Client: The target is the Rhodanese domain-containing protein from Azoarcus.

Target sequence: MDDAIAAVLGRAQGRAREGAYGYCGSLTPAEAWAVMEARPQAKLVDIRAWQECALVGHVPGAFEIEFRRFPDWTPAPEFVAEVSARLARGDLILLLGRTTGRADEAGRVLAGEGFRQVYIVLEGFEGEADAEGRRIVNGWRQAGLPWYQT

Starting binder: MSDFEKFFDFLQRKLGKPVYSEKSVRKQYDEVEDEAEDYFDDDSLTLEEKLRKVFLLIYDRMD

The two are predicted to dock like this:
Amino acid sequence: MDDAIAAVLGRAQGRAREGAYGYCGSLTPAEAWAVMEARPQAKLVDIRAWQECALVGHVPGAFEIEFRRFPDWTPAPEFVAEVSARLARGDLILLLGRTTGRADEAGRVLAGEGFRQVYIVLEGFEGEADAEGRRIVNGWRQAGLPWYQT
Amino acid sequence: MSDFEKFFDFLQRKLGKPVYSEKSVRKQYDEVEDEAEDYFDDDSLTLEEKLRKVFLLIYDRMD
Repeated sequence: MDDAIAAVLGRAQGRAREGAYGYCGSLTPAEAWAVMEARPQAKLVDIRAWQECALVGHVPGAFEIEFRRFPDWTPAPEFVAEVSARLARGDLILLLGRTTGRADEAGRVLAGEGFRQVYIVLEGFEGEADAEGRRIVNGWRQAGLPWYQT
Repeated sequence: MSDFEKFFDFLQRKLGKPVYSEKSVRKQYDEVEDEAEDYFDDDSLTLEEKLRKVFLLIYDRMD
């Protein structure tokens, strides 16, 4: 049980070493879910813009803290302050974006601010677009993990 | 209200606090205006459905 999650986190850390991420690691959506189930203290942080959560979908229990703002995608100046107000520097933090790019950026920012256990969720909430622009290839939703719309 | 004004108001209400540049939203809306018109002309859609579809027109063109 603990060995299985340690192996998951070890693989995540290996990816970060190979890619020189600057934060602890990356997890597939299934791996992130497994970590969350085994470690109730893990914090899922959805860093998508407010409109993405509201209009595309939410993940139950996620901290919704936008990193970049729709529609110009300028950095949200309060991002680090909001993370700091709601989470501790030692918390196990899993970052979820639309795909990978904003989560990678946010992970580097948080690691630079002294957050010691930052991982990103690969593929993100929506995943890659196919040739027709449909978001049905991979990602949190395609993995069958919990989400809802309001 | 114009179709654009309805869309801009919709975005503002979902945020709870307006922080948008109207100019920035207008720029994005103009890129999809012809398709947005098709949604606004579709009488089978509620206004909220039209506005969500217009958001997705803009959003789906972004990475």

Consultant: Every structure here, and every gain, loss or tie, is a computational estimate rather than a measurement.

Client: The first step swaps Y20N and Y59S in the binder. Loop residue Y20 hydrogen-bonds to and rests against target Q51. Y59, in helix 3, hydrogen-bonds to target E52, R98 and E126 and also touches V56 and W73. What happens?

Consultant: The predicted effect is negative. N20 keeps the hydrogen bond but loses the packing, while S59 reaches only target W73 and R98. Trading large rings for small polar groups probably leaves too little surface buried, though either swap could be responsible.

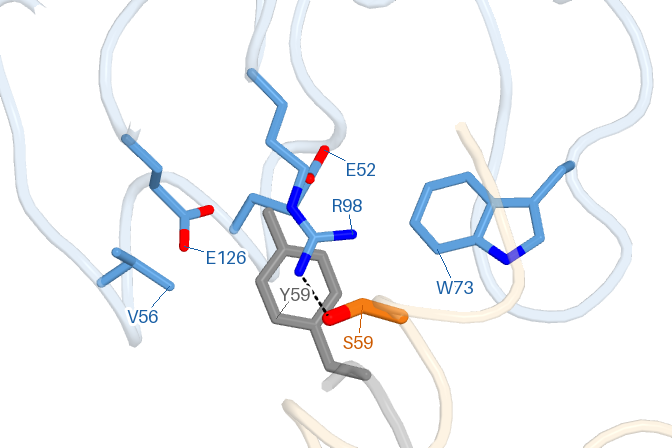
Y59S near target E52, V56, W73, R98 and E126, with the old side chain gray, the new one orange and target residues blue. Only one of the repeated predictions is pictured each time, with dashes for its possible hydrogen bonds; the text follows the consensus of the predictions, so the two can differ.

Client: What about Y59L with M62N? Binder M62, also in helix 3, lies against target F70, P71 and W73.

Consultant: That is inferior to the starting design by the score. L59 packs against target E52, W73 and R98 without tyrosine's side-chain hydrogen bonds, and N62 touches only W73. A short amide may cover this hydrophobic patch less well than methionine.

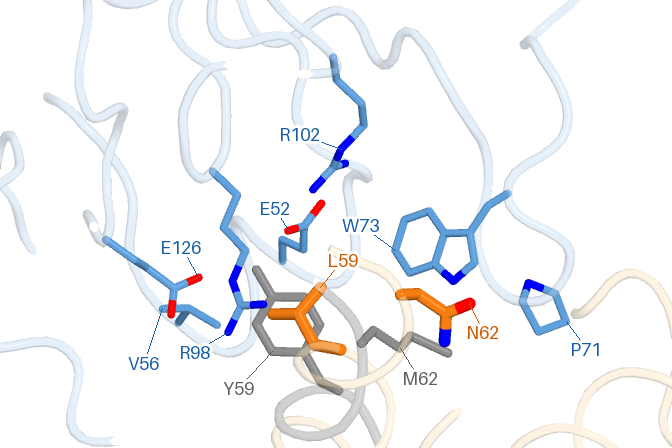
Y59L and M62N near target E52, P71, W73 and R98.

Client: And V19D with E48D? Neither binder residue, in the loop and helix 3 respectively, has a steady contact with the target.

Consultant: A predicted loss. Neither aspartate finds a partner, so the contacts don't explain it.

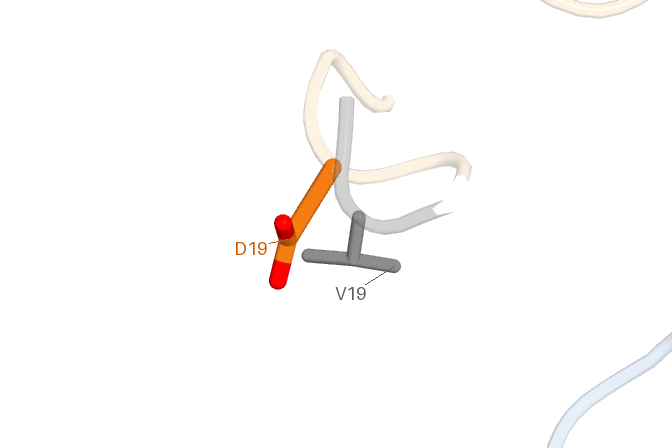
V19D, with no target residue close enough to draw.

Client: Next are F10P and S24A. Binder F10, in helix 1, leans on target L55. S24, in helix 2, touches target P71 and hydrogen-bonds to D72.

Consultant: The predicted effect is strongly negative, and the binder can no longer be placed reliably. Proline lacks the backbone NH that a helix needs, so it may disrupt helix 1, but alanine also removes a hydrogen-bonding group.

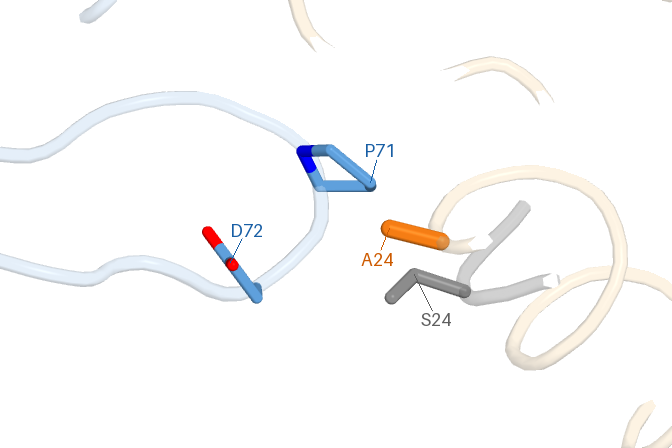
S24A beside target P71 and D72.

Client: Suppose Y59L, at the site by target E52, R98 and E126, comes with V54A. Binder V54 sits in helix 3 with no lasting target contact.

Consultant: This is inferior by the score. L59 packs as before, but binder I58 leaves target F70 and M62 leaves P71. Shrinking V54 might loosen the binder's own packing, although leucine's share of the loss is unknown.

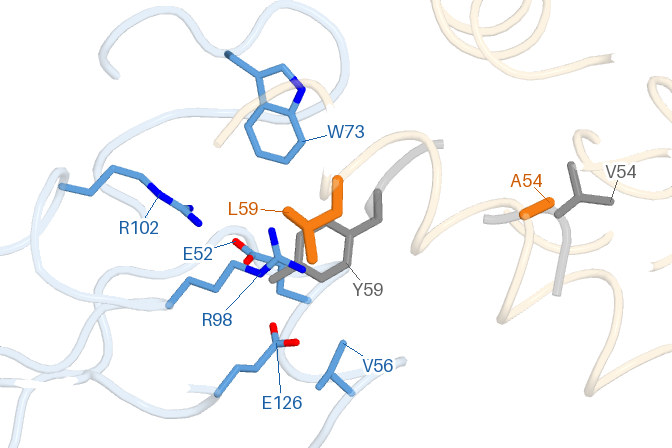
Y59L and V54A, with target E52, W73, R98 and E126.

Client: How about D41N in helix 2 and L51G in helix 3? Neither binder residue steadily touches the target.

Consultant: The pair gives a predicted gain and becomes the current lead. Both positions stay out of contact, while binder Y20 now hydrogen-bonds to target E66. Any benefit seems indirect, and I can't assign it to one swap.

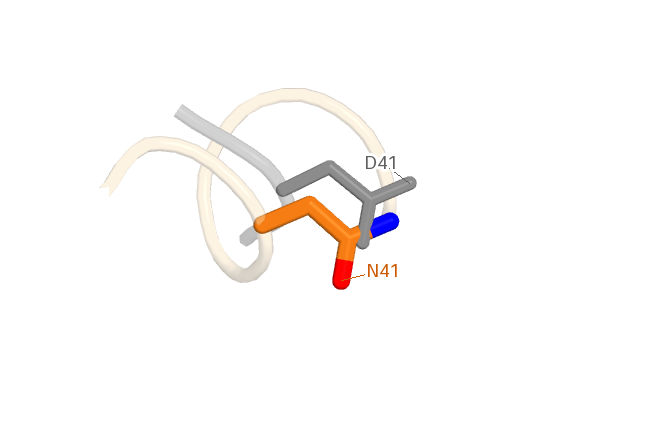
D41N, with no target residue near enough to show.

Client: On that lead, take S24A and R52L. Binder S24 borders target P71 and D72. R52, in helix 3, packs against target L55 and hydrogen-bonds to the backbone of L55 and T150.

Consultant: A large predicted loss. A24 only grazes target P71, L52 keeps just the packing on L55, and binder Y20 loses target E66 and R69. Shedding hydrogen bonds in several places together may be the cost.

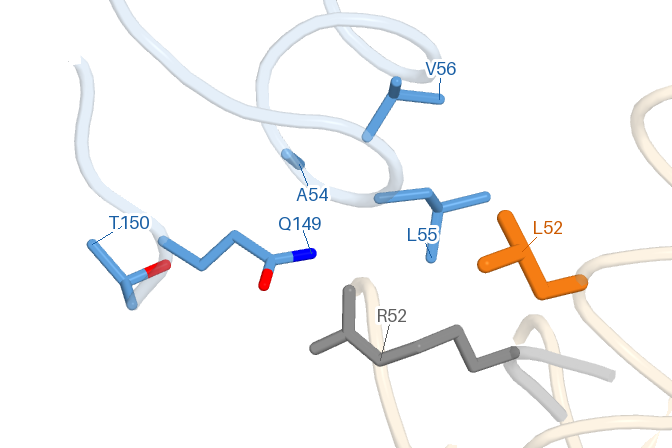
R52L near target L55, V56 and T150.

Client: What if R52L, facing target L55, is paired with Y20F? Binder Y20 currently hydrogen-bonds to target E66 and rests on R69.

Consultant: It is far inferior by the score. F20 merely brushes target Q51, and L52 hardly reaches L55. Phenylalanine lacks the hydroxyl that bonded to E66, which may matter in this pose, but the swaps can't be separated.

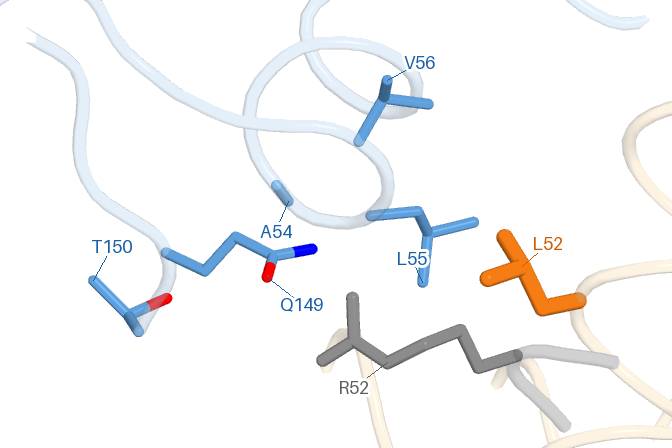
R52L alongside target A54, L55 and T150.

Client: And Y20E with R52W, replacing the same binder partners of target E66 and L55?

Consultant: Here too the predicted effect is strongly negative. E20 makes only glancing contact with target Q51 and F70. W52 packs against target L55, but binder F10 loses it. Glutamate could be repelled by target E66, and tryptophan could crowd its neighbours.

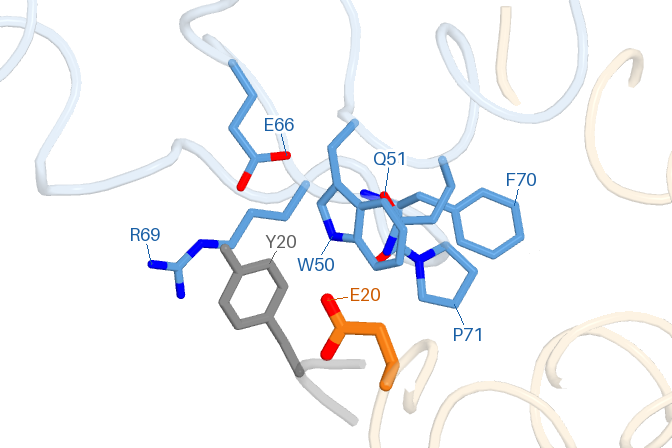
Y20E among target Q51, E66, R69 and F70.

Client: The next step is I58T and D63E. Binder I58, in helix 3, contacts target F70, and the terminal D63 just skims target R98 and R135.

Consultant: The result is a large predicted loss. T58 scarcely touches target F70 and W73, and E63 has no steady partner. A smaller, more polar residue plausibly suits those aromatic rings poorly, though glutamate may contribute.

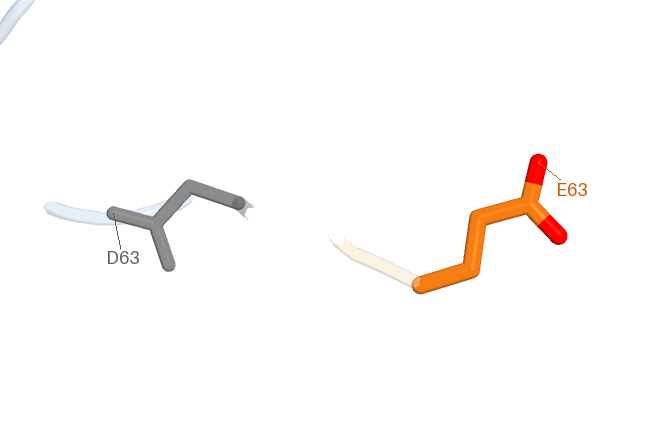
D63E, with the old binder laid onto the new pose and no target residue within drawing range.

Client: What does F55M do alone? Binder F55, in helix 3, sits against target Q51, L55 and F70.

Consultant: By the score it is far inferior. M55 retains target L55 and F70 but loses Q51, and binder F10 comes off target L55. This single swap suggests that hydrophobicity isn't enough here: a broad, rigid ring seems to fill the space better than a flexible chain.

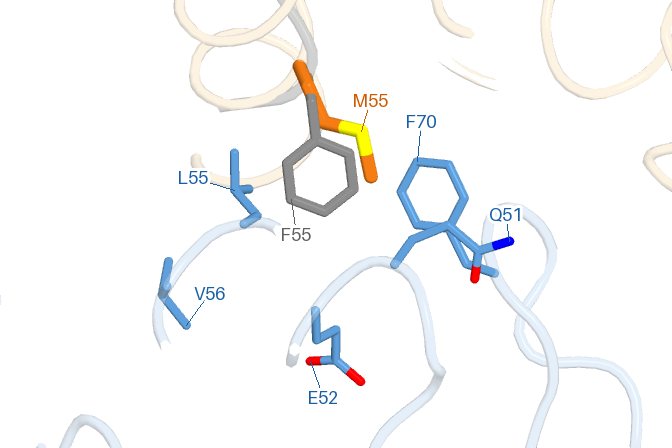
F55M amid target Q51, E52, L55 and F70.

Client: Now V19D with Y59L. In the current lead, binder V19 lightly touches target Q51, and Y59 still hydrogen-bonds to target E52, R98 and E126.

Consultant: The predicted effect is positive, so both swaps are carried forward. D19 hydrogen-bonds to target W50 and Q51, despite the like charge of E66 nearby. L59 packs against target E52, W73 and R98, while binder Y20 moves from target E66 and R69 onto F70 and P71. Both swaps appeared in earlier losses, so their value probably depends on context, such as a loop positioned for aspartate to find partners.

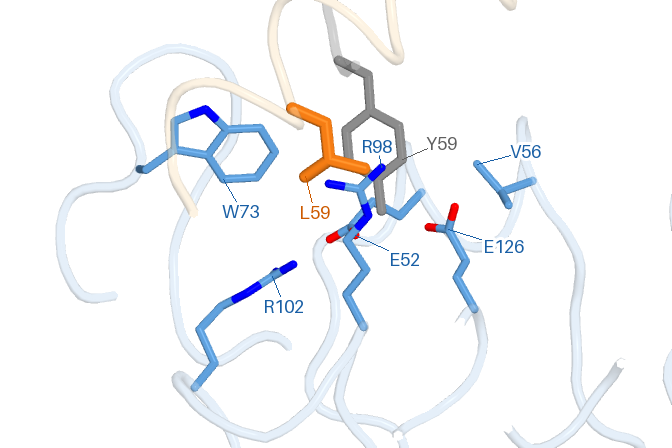
Y59L next to target E52, W73, R98 and E126.

Client: How do L15T and M62W fare? Binder L15, in helix 1, touches target W50, Q51 and L55, and M62 now lies on target W73 and R102.

Consultant: The predicted effect is neutral, and the current lead stays. T15 keeps only target Q51, and binder D19 loses its hydrogen bonds, but W62 extends to target R68. The larger ring may offset the contact lost at the other end.

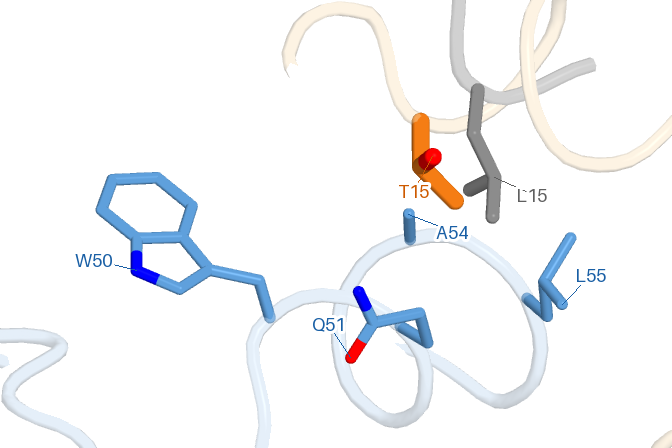
L15T near target W50, Q51, A54 and L55.

Client: Consider Q28M and L59Y. Binder Q28, in helix 2, touches target P71, and L59 contacts target E52, W73 and R98.

Consultant: That brings a large predicted loss, with no dependable pose and so no contacts to explain it. Tyrosine fitted earlier designs, so either the surroundings no longer suit it or the methionine is unfavorable.

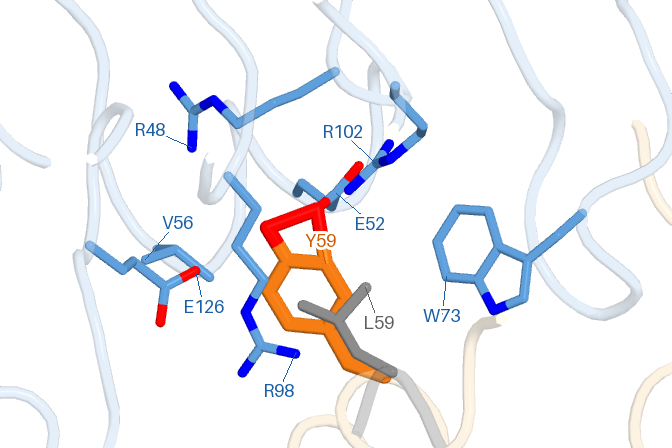
L59Y with target E52, W73, R98 and E126.

Client: What about L11M and L56F? Binder L11, in helix 1, meets target F70, while L56, in helix 3, grazes target V56, R98 and E126.

Consultant: The variant is inferior by the score. M11 keeps target F70, and F56 packs against target L55, V56 and R98. However, binder F10 loses target L55, and D19 loses its bond to target W50. The added bulk may displace existing contacts.

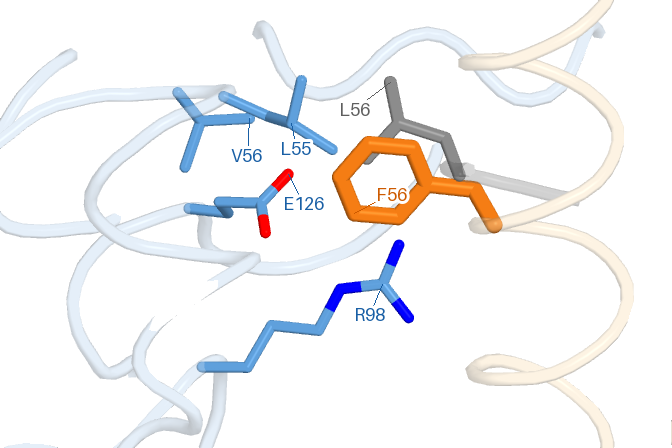
L56F beside target L55, V56, R98 and E126.

Client: And R52S with M62Q? Binder R52 hydrogen-bonds to the backbone of target L55, and M62 covers target W73 and R102.

Consultant: The predicted effect is negative. S52 has no steady contact, and Q62 keeps only target W73. Serine is probably too short to reach, and glutamine echoes the reduced coverage seen with asparagine.

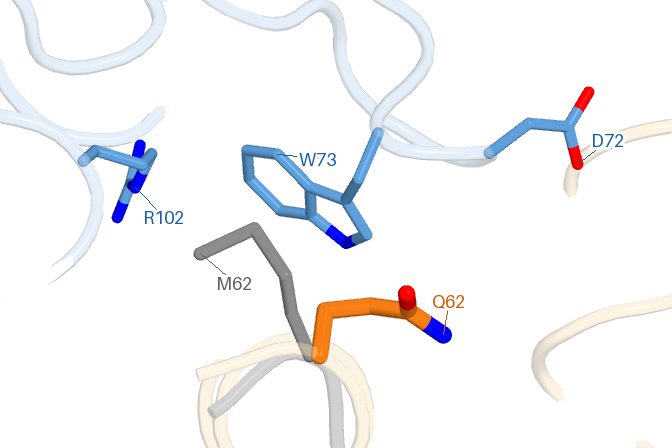
M62Q near target D72, W73 and R102.

Client: Take F55S with L56F. Binder F55 now touches target Q51, E52, L55 and F70, while L56 skims target V56, R98 and E126.

Consultant: This is far inferior by the score. S55 barely reaches target L55, F56 packs only against target V56, and binder L11 and V25 both lose target F70. Together with F55M, this suggests that the ring at 55 supports the surrounding interface.

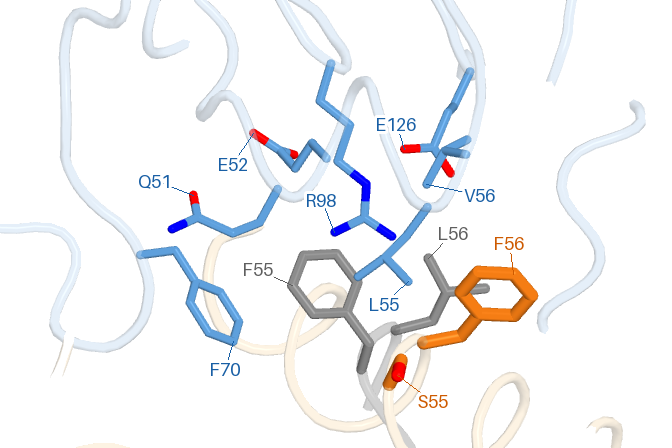
F55S and L56F among target Q51, L55, V56 and F70.

Client: What about R52L alone, giving up the binder's hydrogen bond to the backbone of target L55?

Consultant: It yields a predicted gain and becomes the current lead. L52 packs against target L55, binder I58 gains target W73, and D63 bonds to the backbone-level contact at target R98. Leucine against leucine plausibly repays the lost bond. The earlier losses with R52L may reflect its companion swaps or the different lead.

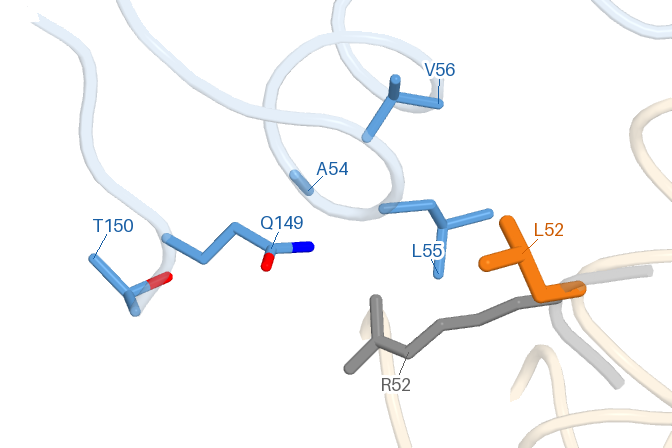
R52L with target A54, L55, V56 and T150.

Client: Then D19Y and D60E? Binder D19 hydrogen-bonds to target W50 and Q51, and D60, in helix 3, forms salt bridges with target R98 and R135.

Consultant: The predicted effect is strongly negative, and no reliable pose emerges. Tyrosine may be too bulky for the loop site, or the longer glutamate may misplace its charge, but without contacts these remain guesses.

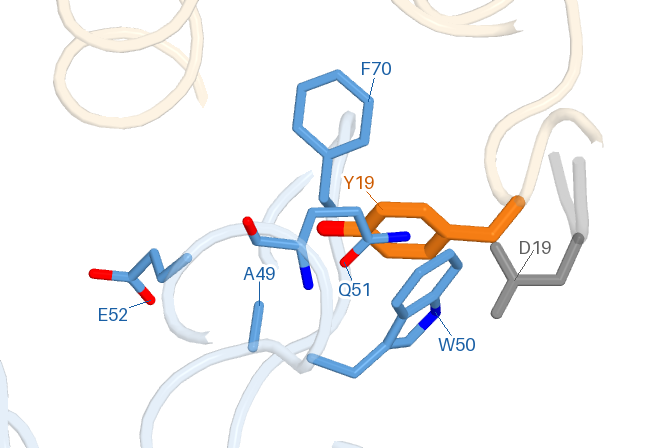
D19Y near target W50, Q51 and F70, with the variant laid onto the earlier design's pose.

Client: Which design is best overall?

Consultant: The one carrying V19D, D41N, L51G, R52L and Y59L. It is far superior to the start by the score, and its interface is predicted with confidence.

Final binder: MSDFEKFFDFLQRKLGKPDYSEKSVRKQYDEVEDEAEDYFNDDSLTLEEKGLKVFLLILDRMD

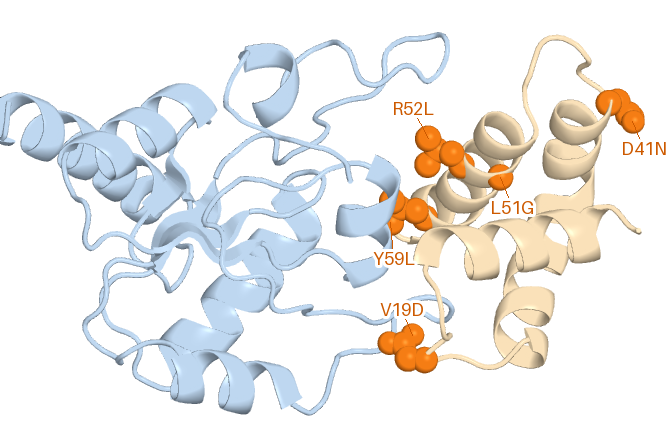
The whole final complex, with the target pale blue, the binder pale orange and side chains that differ from the start as orange spheres.

Client: So what does this target want from a binder?

Consultant: The predictions favor hydrophobic cover over target L55, F70, P71 and W73. Binder F55 is central, and single swaps support phenylalanine there and, in the final setting, leucine at 52. Binder F10 and L15 also cover target L55, while L11, Y20 and V25 meet target F70. Binder I58, L59 and M62 lie against target W73, and tryptophan may be tolerated at 62.

Around that patch they favor matched polar groups: binder D19 accepting hydrogen bonds from target W50 and Q51, D60 pairing with target R98 and R135, and D63 with target R102.

They disfavor replacing the ring at binder 55. Less certainly, since these swaps came in pairs, they argue against proline in helix 1, losing Y20 or S24, extra bulk at 56, and small or polar replacements at 58, 59 and 62. The predicted value of D19, L52 and L59 varies with the rest of the binder, so they are best judged in combination.